# Designing a minibinder against a putative adenylate kinase

The target is a putative adenylate kinase from Pyrobaculum aerophilum.

Target sequence: MFDARRPKALITGTPGVGKTTHCRKLAAFLNTKCISVGELLAGTPYVTYIPELDTYEIVDLDGAVKRVHSVVEPGHIIDTHVVELVPDPEVVIVLRKAPDVLFAELKRRGWPLKKILDNVWAEILDVVLIKARERWGEVAQIDVTRRRPEETFELLKKCVAGGRCHSDVVDWLGYSEESGFLEFIERLSRSESF

Starting binder sequence: RRRSREESEEEAMMPTRNKIIRRFGGDEDDRDLMEFLLRDLDELMEYFSGSLQFDSLEDYLRARRRRR

Backbone model:
């Protein structure tokens, strides 16, 4: 089936896993554009910015969807975690990152604690993966935790070339329990009053 | 005939729900943790449909300068 508005790929994943960096590299390689949905919607009436959380709230989902669909062209690479906004791409790639590594990285970036916890829990509980699967069925997962950026990029290139995408097996709940991170992050979440 | 969006979401969540229940559902001492995880999953599914985040502060600042 051919759709005149089909982007080449969606690169999705929990905020902070590196979607934008990979989107830009892949778009440059394919001689196309990376459409960052956050940059596209910022300042429009469809979203409102919440400075304390460094997050936009979507206040008009239908308007946001129409805006994204009007900008996206065949061959574009899309960067967003909000899969509901995306016209059906040829390829869906979910980037994954170990939640303890994600926690440490977001803390170093100085993100608000509430935002860190929401994103780390979302990664542990597969939230973005579930949303992508609900919409498109089987999707590729690429764990970026122990890969150099060049290695991840090679996997992305193969995936968009039309062959079978590499897909990692990821179990962050089990990983977090076995490493002791689950107890740490649960305790931190319960004591959070910031 | 048609699956509702709620039924489709619930079906997509089942593998993760089953992991939570499998790991924590057989031990009374883990009941509170299991219930927390199941509730947190539901809340985050809703939250991540309604919120939009940048991957980095630099991307946010760049977008803000363009908007003015």

All structures and binding outcomes here are computed predictions, with no affinity measurements behind them.

## 1. G50T and L52N

Binder G50 and L52 form backbone hydrogen bonds with target I58 and Y56, respectively, and the leucine rests against target G38, L41 and Y56. What do G50T and L52N do together?

Result: Predicted affinity falls, so the starting sequence remains the working design. The binder shifts, those bonds disappear, and N52 only grazes target I58. Losing this backbone pairing and its nonpolar support is the likely cost.

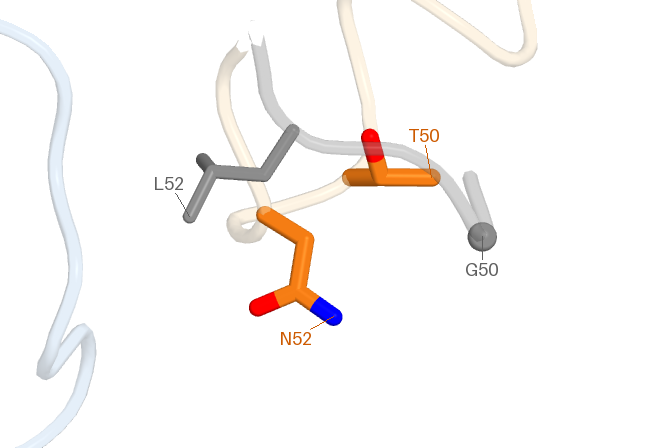
L52N and G50T, with the old binder overlaid on the new pose, old side chains gray and new ones orange; target residues, blue elsewhere, are too distant to draw. Dashes in these pictures mark polar contacts in a single prediction; the description keeps to bonds found in a majority of the models.

## 2. R64K

Binder R64, in the third helix, has no lasting contact with the target. Does R64K matter?

Result: Predicted affinity holds level, and R64 stays. Lysine finds no steady partner either, and keeping the positive charge probably leaves little for the target to distinguish.

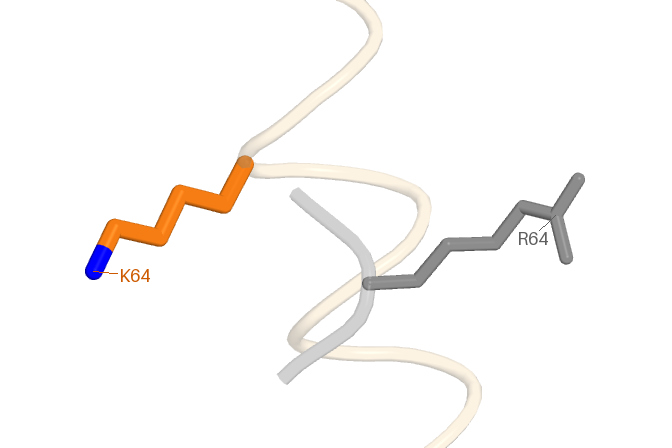
R64K, with the old binder overlaid on the new pose and no target residue near enough to draw.

## 3. E9I and L52I

In the first helix, binder E9 touches target E134, while L52 in the loop meets target G38, L41 and Y56. How does a candidate with E9I and L52I fare?

Result: Predicted binding is about the same, and neither change is kept. I9 still touches target E134. I52 lies against target L41 and I58 and retains the backbone bond to Y56, suggesting that another aliphatic side chain can serve here.

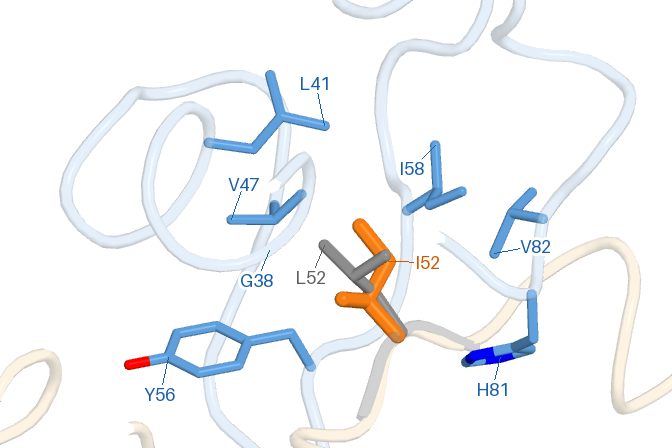
L52I among target G38, L41, Y56 and I58.

## 4. F36V, G50K, Q53L and D59Q

Binder F36 leans on target W121, G50 pairs with target I58, Q53 hydrogen-bonds to target H81 and N119, and D59 forms a salt bridge with target R24. What follows from F36V, G50K, Q53L and D59Q?

Result: The set is predicted to impair binding and is dropped. K50 preserves the backbone bond, but V36 leaves target W121, L53 touches target P15, T55 and H81 without hydrogen bonds, and Q59 lacks the salt bridge. Any of these losses could contribute.

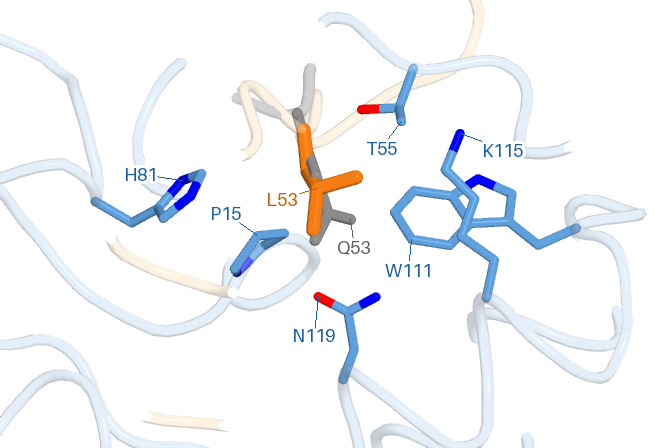
Q53L with target P15, T55, H81 and N119.

## 5. D40L

Binder D40, in the second helix, sits against the nonpolar target residues W121 and L125. What is the effect of D40L?

Result: There is no clear movement in predicted affinity, so D40 remains. Leucine meets the same residues. It looks the better chemical match, but the contacts do not explain why it brings no gain.

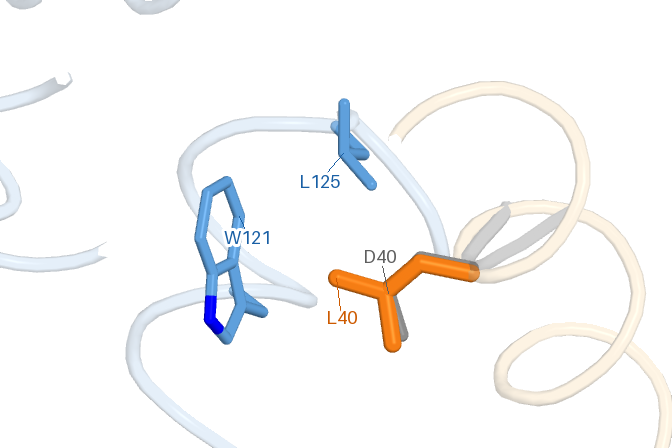
D40L beside target W121 and L125.

## 6. L41W and G50H

Binder L41 touches target L125, and G50 bonds to the backbone of target I58. How does the interface respond to the larger side chains of L41W and G50H?

Result: Predicted affinity falls sharply, and the working design stands. W41 adds a hydrogen bond to the backbone of target L125 and H50 keeps its pairing, yet the first helix loses contacts with target I130 and E134. The added bulk may displace that helix.

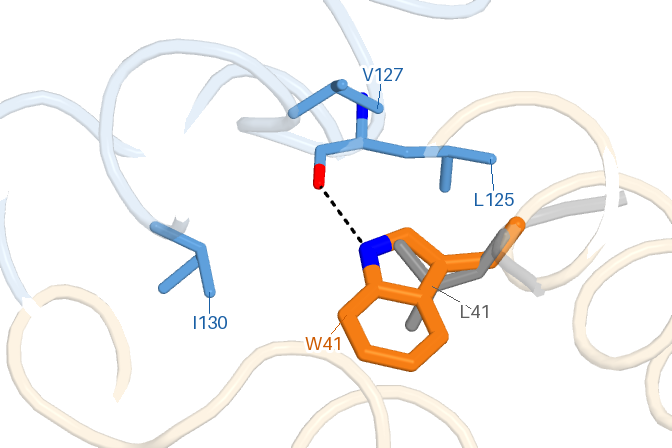
L41W with target L125, V127 and I130.

## 7. T16V and F54P

Binder T16 touches target L125 and hydrogen-bonds to D126. In the binder's loop, F54 covers target G38, E39 and Y56. Where do T16V and F54P lead?

Result: The pair is predicted to impair binding and is set aside. V16 stays in contact without the hydrogen bond. P54 keeps target Y56 and gains a backbone bond to K115, but leaves G38 and E39. Losing the aromatic ring or constraining the loop may be responsible.

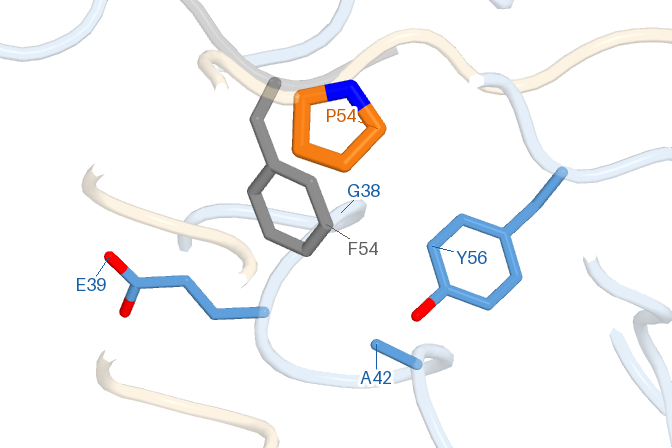
F54P with target G38, E39, A42 and Y56.

## 8. E9Y, M45E, Q53I and R62Y

Binder E9 touches target E134, M45 lies on target V127, I130 and K131, Q53 bonds to target H81 and N119, and R62 pairs with target E39. What would you expect from E9Y, M45E, Q53I and R62Y?

Result: Predicted affinity falls, and none is retained. Y9 moves to target V169, E45 trades nonpolar packing for a like charge near target E134, I53 loses the hydrogen bonds, and Y62 has no steady partner. Several costs probably add up.

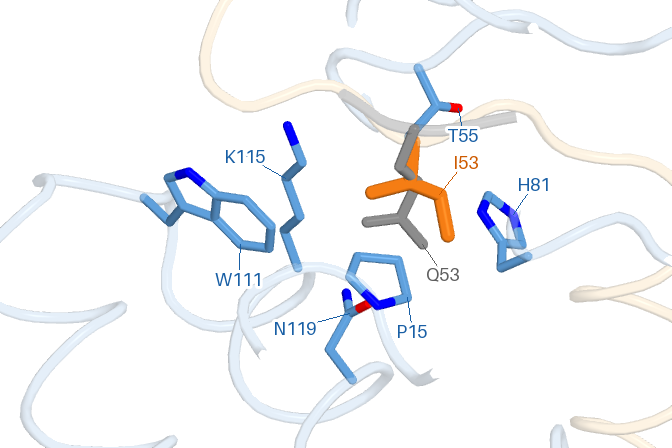
Q53I among target P15, T55, H81 and W111.

## 9. L41F and S49W

In the second helix, binder L41 meets target L125, and S49 hydrogen-bonds to target E84 and K131. What happens with L41F and S49W?

Result: A large fall in predicted affinity rules this candidate out. F41 reaches target I130, and W49 lies against target H81, V127, V128 and K131 without serine's bonds. As in candidate 6, first-helix contacts are lost, which suggests crowding, though neither candidate isolates position 41.

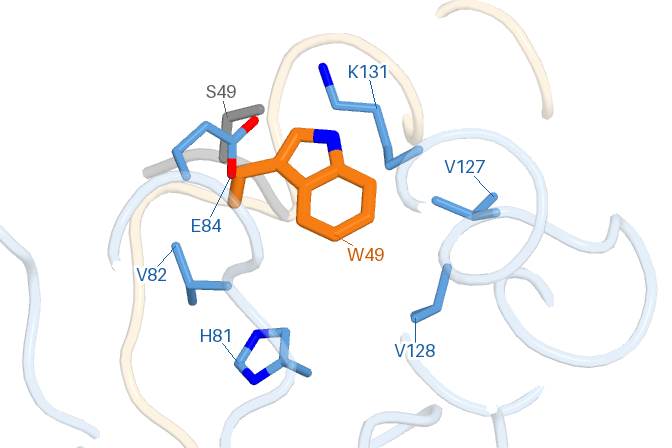
S49W with target H81, E84, V127, V128 and K131.

## 10. T16M and R67D

Binder T16 contacts target L125 and D126. Near the binder's C-terminus, R67 touches target A42 and G43 and hydrogen-bonds to Y56. How do T16M and the charge reversal R67D play out?

Result: Predicted affinity rises, and this becomes the working design. M16 lies along target L125 and D126, while D67 hydrogen-bonds to target Y56 and the G43 backbone. Binder Y60 and R64 gain contacts too, so the third helix may sit better, although methionine could share the credit.

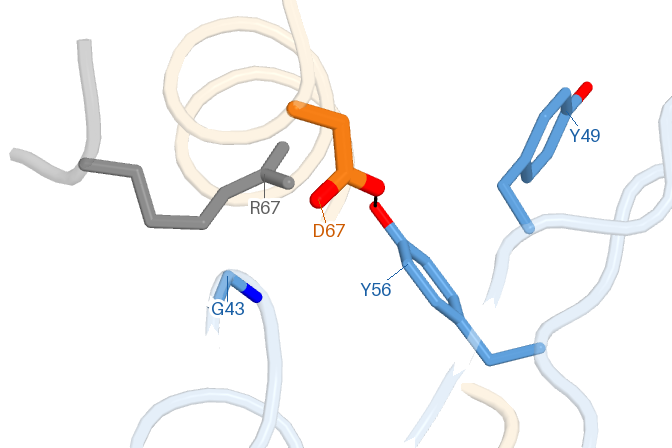
R67D with target G43, Y49 and Y56, the old binder overlaid on the new pose.

## 11. L52N, Q53V, R66H and D67Q

Binder L52 rests on target G38, L41 and Y56, and Q53 bonds to target N119. Binder R66 bonds to the target backbone at E39 and A42, and D67 to target G43 and Y56. What comes of L52N, Q53V, R66H and D67Q?

Result: Together they are predicted to impair binding and are discarded. N52 now bonds to target N119, V53 lies against target Y56 and I58, H66 loses contact, and Q67 bonds to target E39. The rearranged contacts apparently fail to replace the original ones.

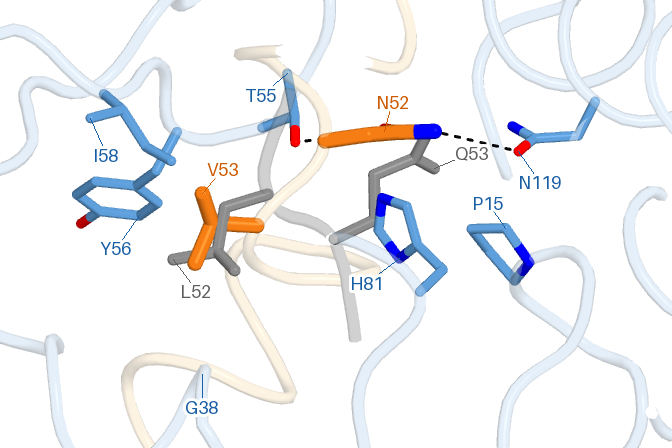
L52N and Q53V with target T55, Y56, I58, H81 and N119.

## 12. M13V, L44Y, D55T and R66V

Binder M13 brushes target I130, L44 meets target D118, W121 and V127, and R66 bonds to target E39 and A42. Binder D55 hydrogen-bonds to the target backbone at G16, K19 and T20 and forms a salt bridge with that lysine. How do M13V, L44Y, D55T and R66V fare?

Result: Predicted affinity falls, leaving the working design as it is. V13 still brushes target I130, Y44 bonds to target D118, and V66 loses contact. T55 moves to target P15 and K115. Vacating a site suited to a negative charge is a plausible cause.

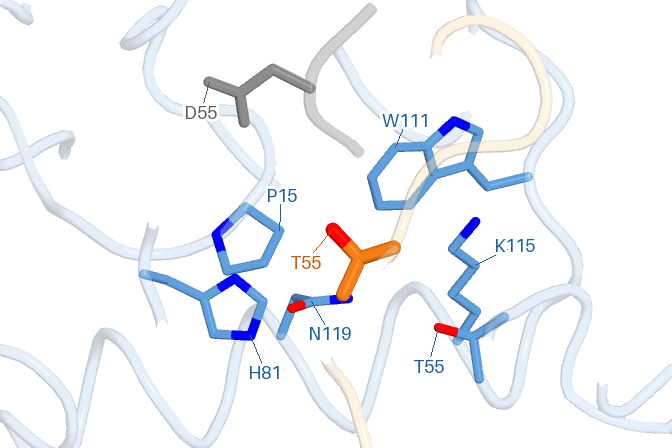
D55T with target P15, W111 and K115, the old binder overlaid on the new pose.

## 13. F36R, G50K, S51T and L57D

Binder F36 touches target W121, G50 and S51 make backbone bonds to target I58 and H81, respectively, and binder L57 has no steady partner. What do F36R, G50K, S51T and L57D bring?

Result: They are predicted to improve binding slightly, and all carry forward. R36 forms a salt bridge with target E186, though near R190. D57 pairs with target R109 and hydrogen-bonds to W111. Binder K50 keeps the backbone bond, and T51 touches target T55. The new charge pairs may supply the gain.

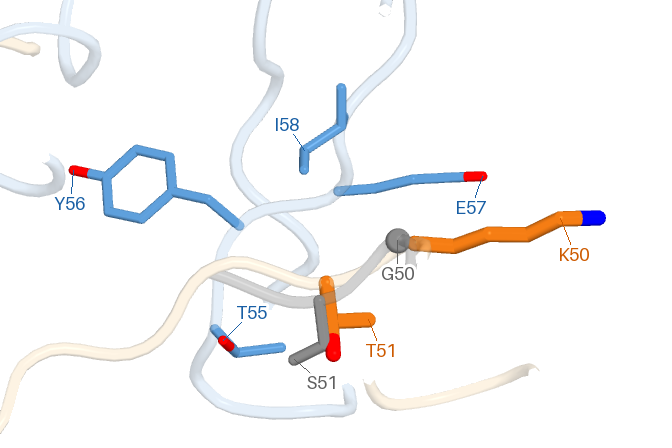
S51T and G50K alongside target T55, Y56, E57 and I58.

## 14. S8R and Y60L

Binder S8 touches target E134, while Y60 hydrogen-bonds to target Y49 and D54 and leans on Y56. What is the net effect of S8R and Y60L?

Result: Predicted affinity is essentially unchanged, and neither is adopted. R8 gains a salt bridge with target E134, whereas L60 makes only glancing contact. The effects may cancel, or both may be small.

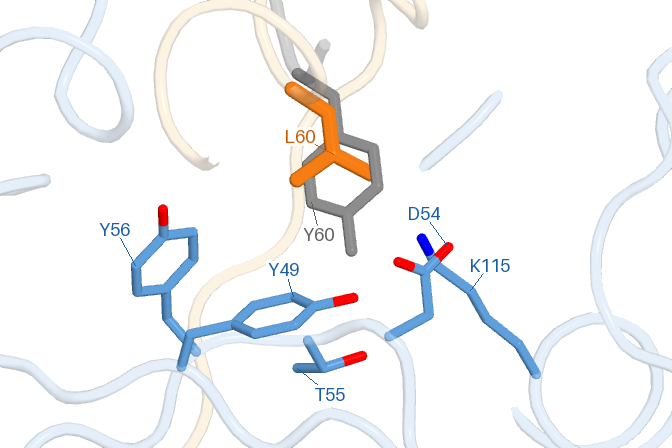
Y60L with target Y49, D54, Y56 and K115.

## 15. S8H

Binder S8 lies against target E134. Does S8H alone make a difference?

Result: Predicted binding stays about the same, and serine remains. Histidine touches the same glutamate, suggesting that this position tolerates varied side chains.

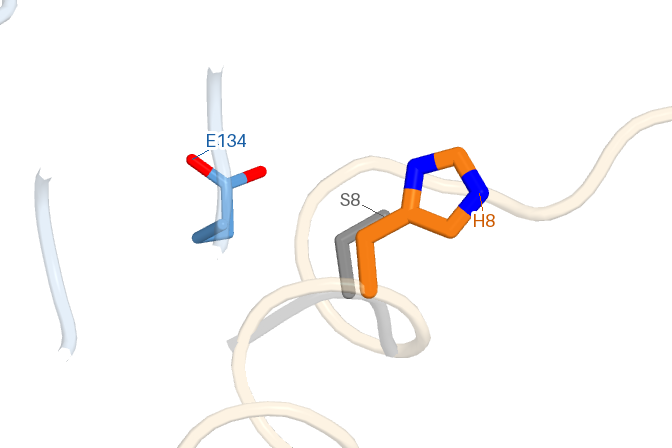
S8H beside target E134.

## 16. K19E

Binder K19, in the first helix, forms a salt bridge with target D171 and touches L173. What does reversing its charge with K19E do?

Result: Predicted affinity rises slightly, and E19 joins the working design. The glutamate sits near the like charge of target D171, which would normally be unfavorable. Binder S8 gains a hydrogen bond to target E134, but the local contacts do not explain the improvement.

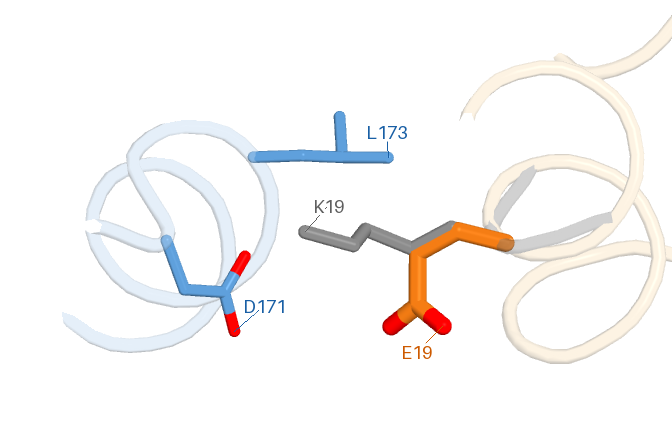
K19E with target D171 and L173.

## 17. R23N and D67I

Binder R23 forms salt bridges with target D171 and E177, and binder D67 hydrogen-bonds to target Y56. How does the candidate with R23N and D67I compare?

Result: It is predicted to impair binding, so both original residues stay. N23 only skims target L173 and E177, and I67 has no steady contact. Losing polar attachments at either site could account for the decline.

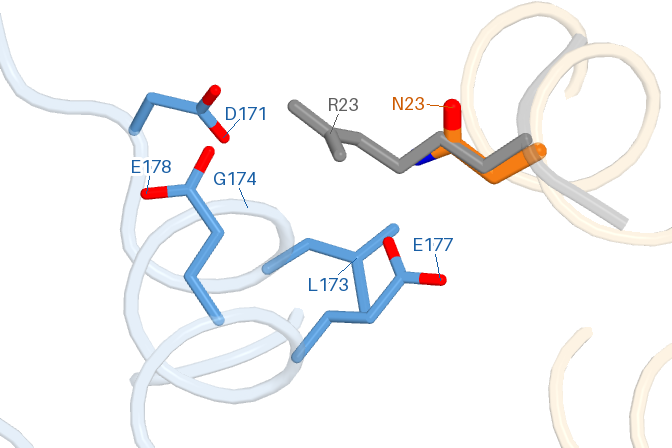
R23N with target D171, L173 and E177.

## 18. M45S and L52I

Binder M45 lies across target V127, I130 and K131, and binder L52 meets target G38 and L41. What do you expect of M45S and L52I?

Result: Predicted affinity hardly moves, and the changes are not kept. S45 makes just a backbone bond to target K131, while I52 touches target L41 and I58 and still pairs with Y56. Methionine's packing seems dispensable in this setting.

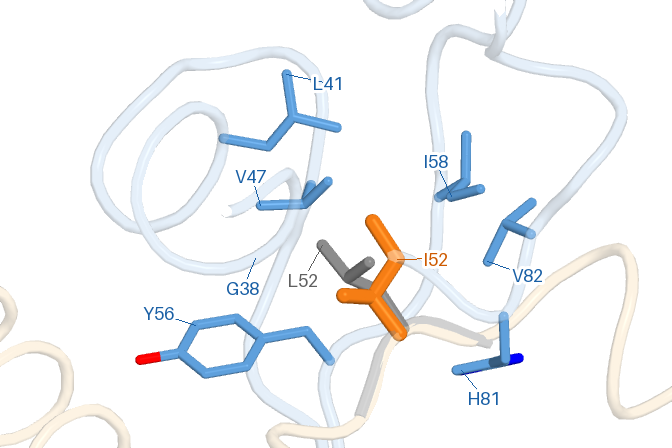
L52I among target G38, L41, Y56 and I58.

## 19. D57Y

Binder D57 forms a salt bridge with target R109 and a hydrogen bond with W111. What happens when D57Y puts an aromatic ring there?

Result: Predicted affinity falls slightly, and D57 stays. Tyrosine rests against target W111 but makes neither polar interaction, which suggests that the carboxylate contributes modestly.

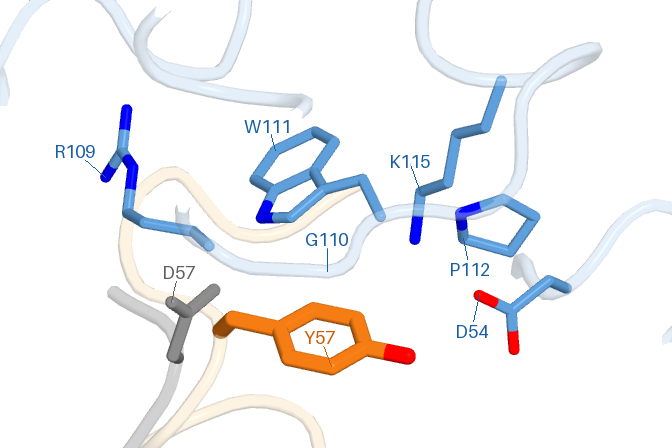
D57Y with target R109, W111 and K115.

## The final design and what the target wants

The best design is candidate 16, which carries T16M, K19E, F36R, G50K, S51T, L57D and R67D and is predicted to bind far better than the start.

Final binder sequence: RRRSREESEEEAMMPMRNEIIRRFGGDEDDRDLMERLLRDLDELMEYFSKTLQFDSDEDYLRARRRDR

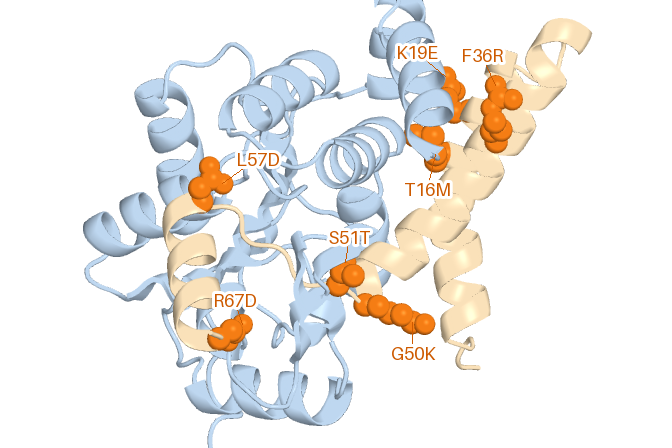
The whole final complex, with the target pale blue, the binder pale orange and side chains that differ from the start as orange spheres.

The predictions favor a second helix whose nonpolar face, including binder L37, L41, L44 and F48, covers target W121, L125 and V127. They favor leucine at 41 and a small hydrogen-bonding residue at 49. The largest predicted losses come with an aromatic residue at 41 combined with another ring at 49 or 50.

Further along, the favored binder pairs its backbone at 50 and 52 with target I58 and Y56. It has leucine or isoleucine at 52, glutamine at 53, phenylalanine at 54, and aspartate at 55 nestled against target G16 to T20. Candidates with asparagine at 52, a nonpolar residue at 53, proline at 54 or threonine at 55 all lose predicted affinity, although each carries other changes.

Around this core, the predictions favor arginine at 23 and 36 facing acidic target residues, aspartate at 57 beside target R109, and aspartate at 67 beside target Y56, introduced together with methionine at 16. Binder positions 8, 40 and 64 tolerate the substitutions tried. Charge matching is a guide with exceptions, since glutamate at binder position 19 is slightly favored even beside target D171.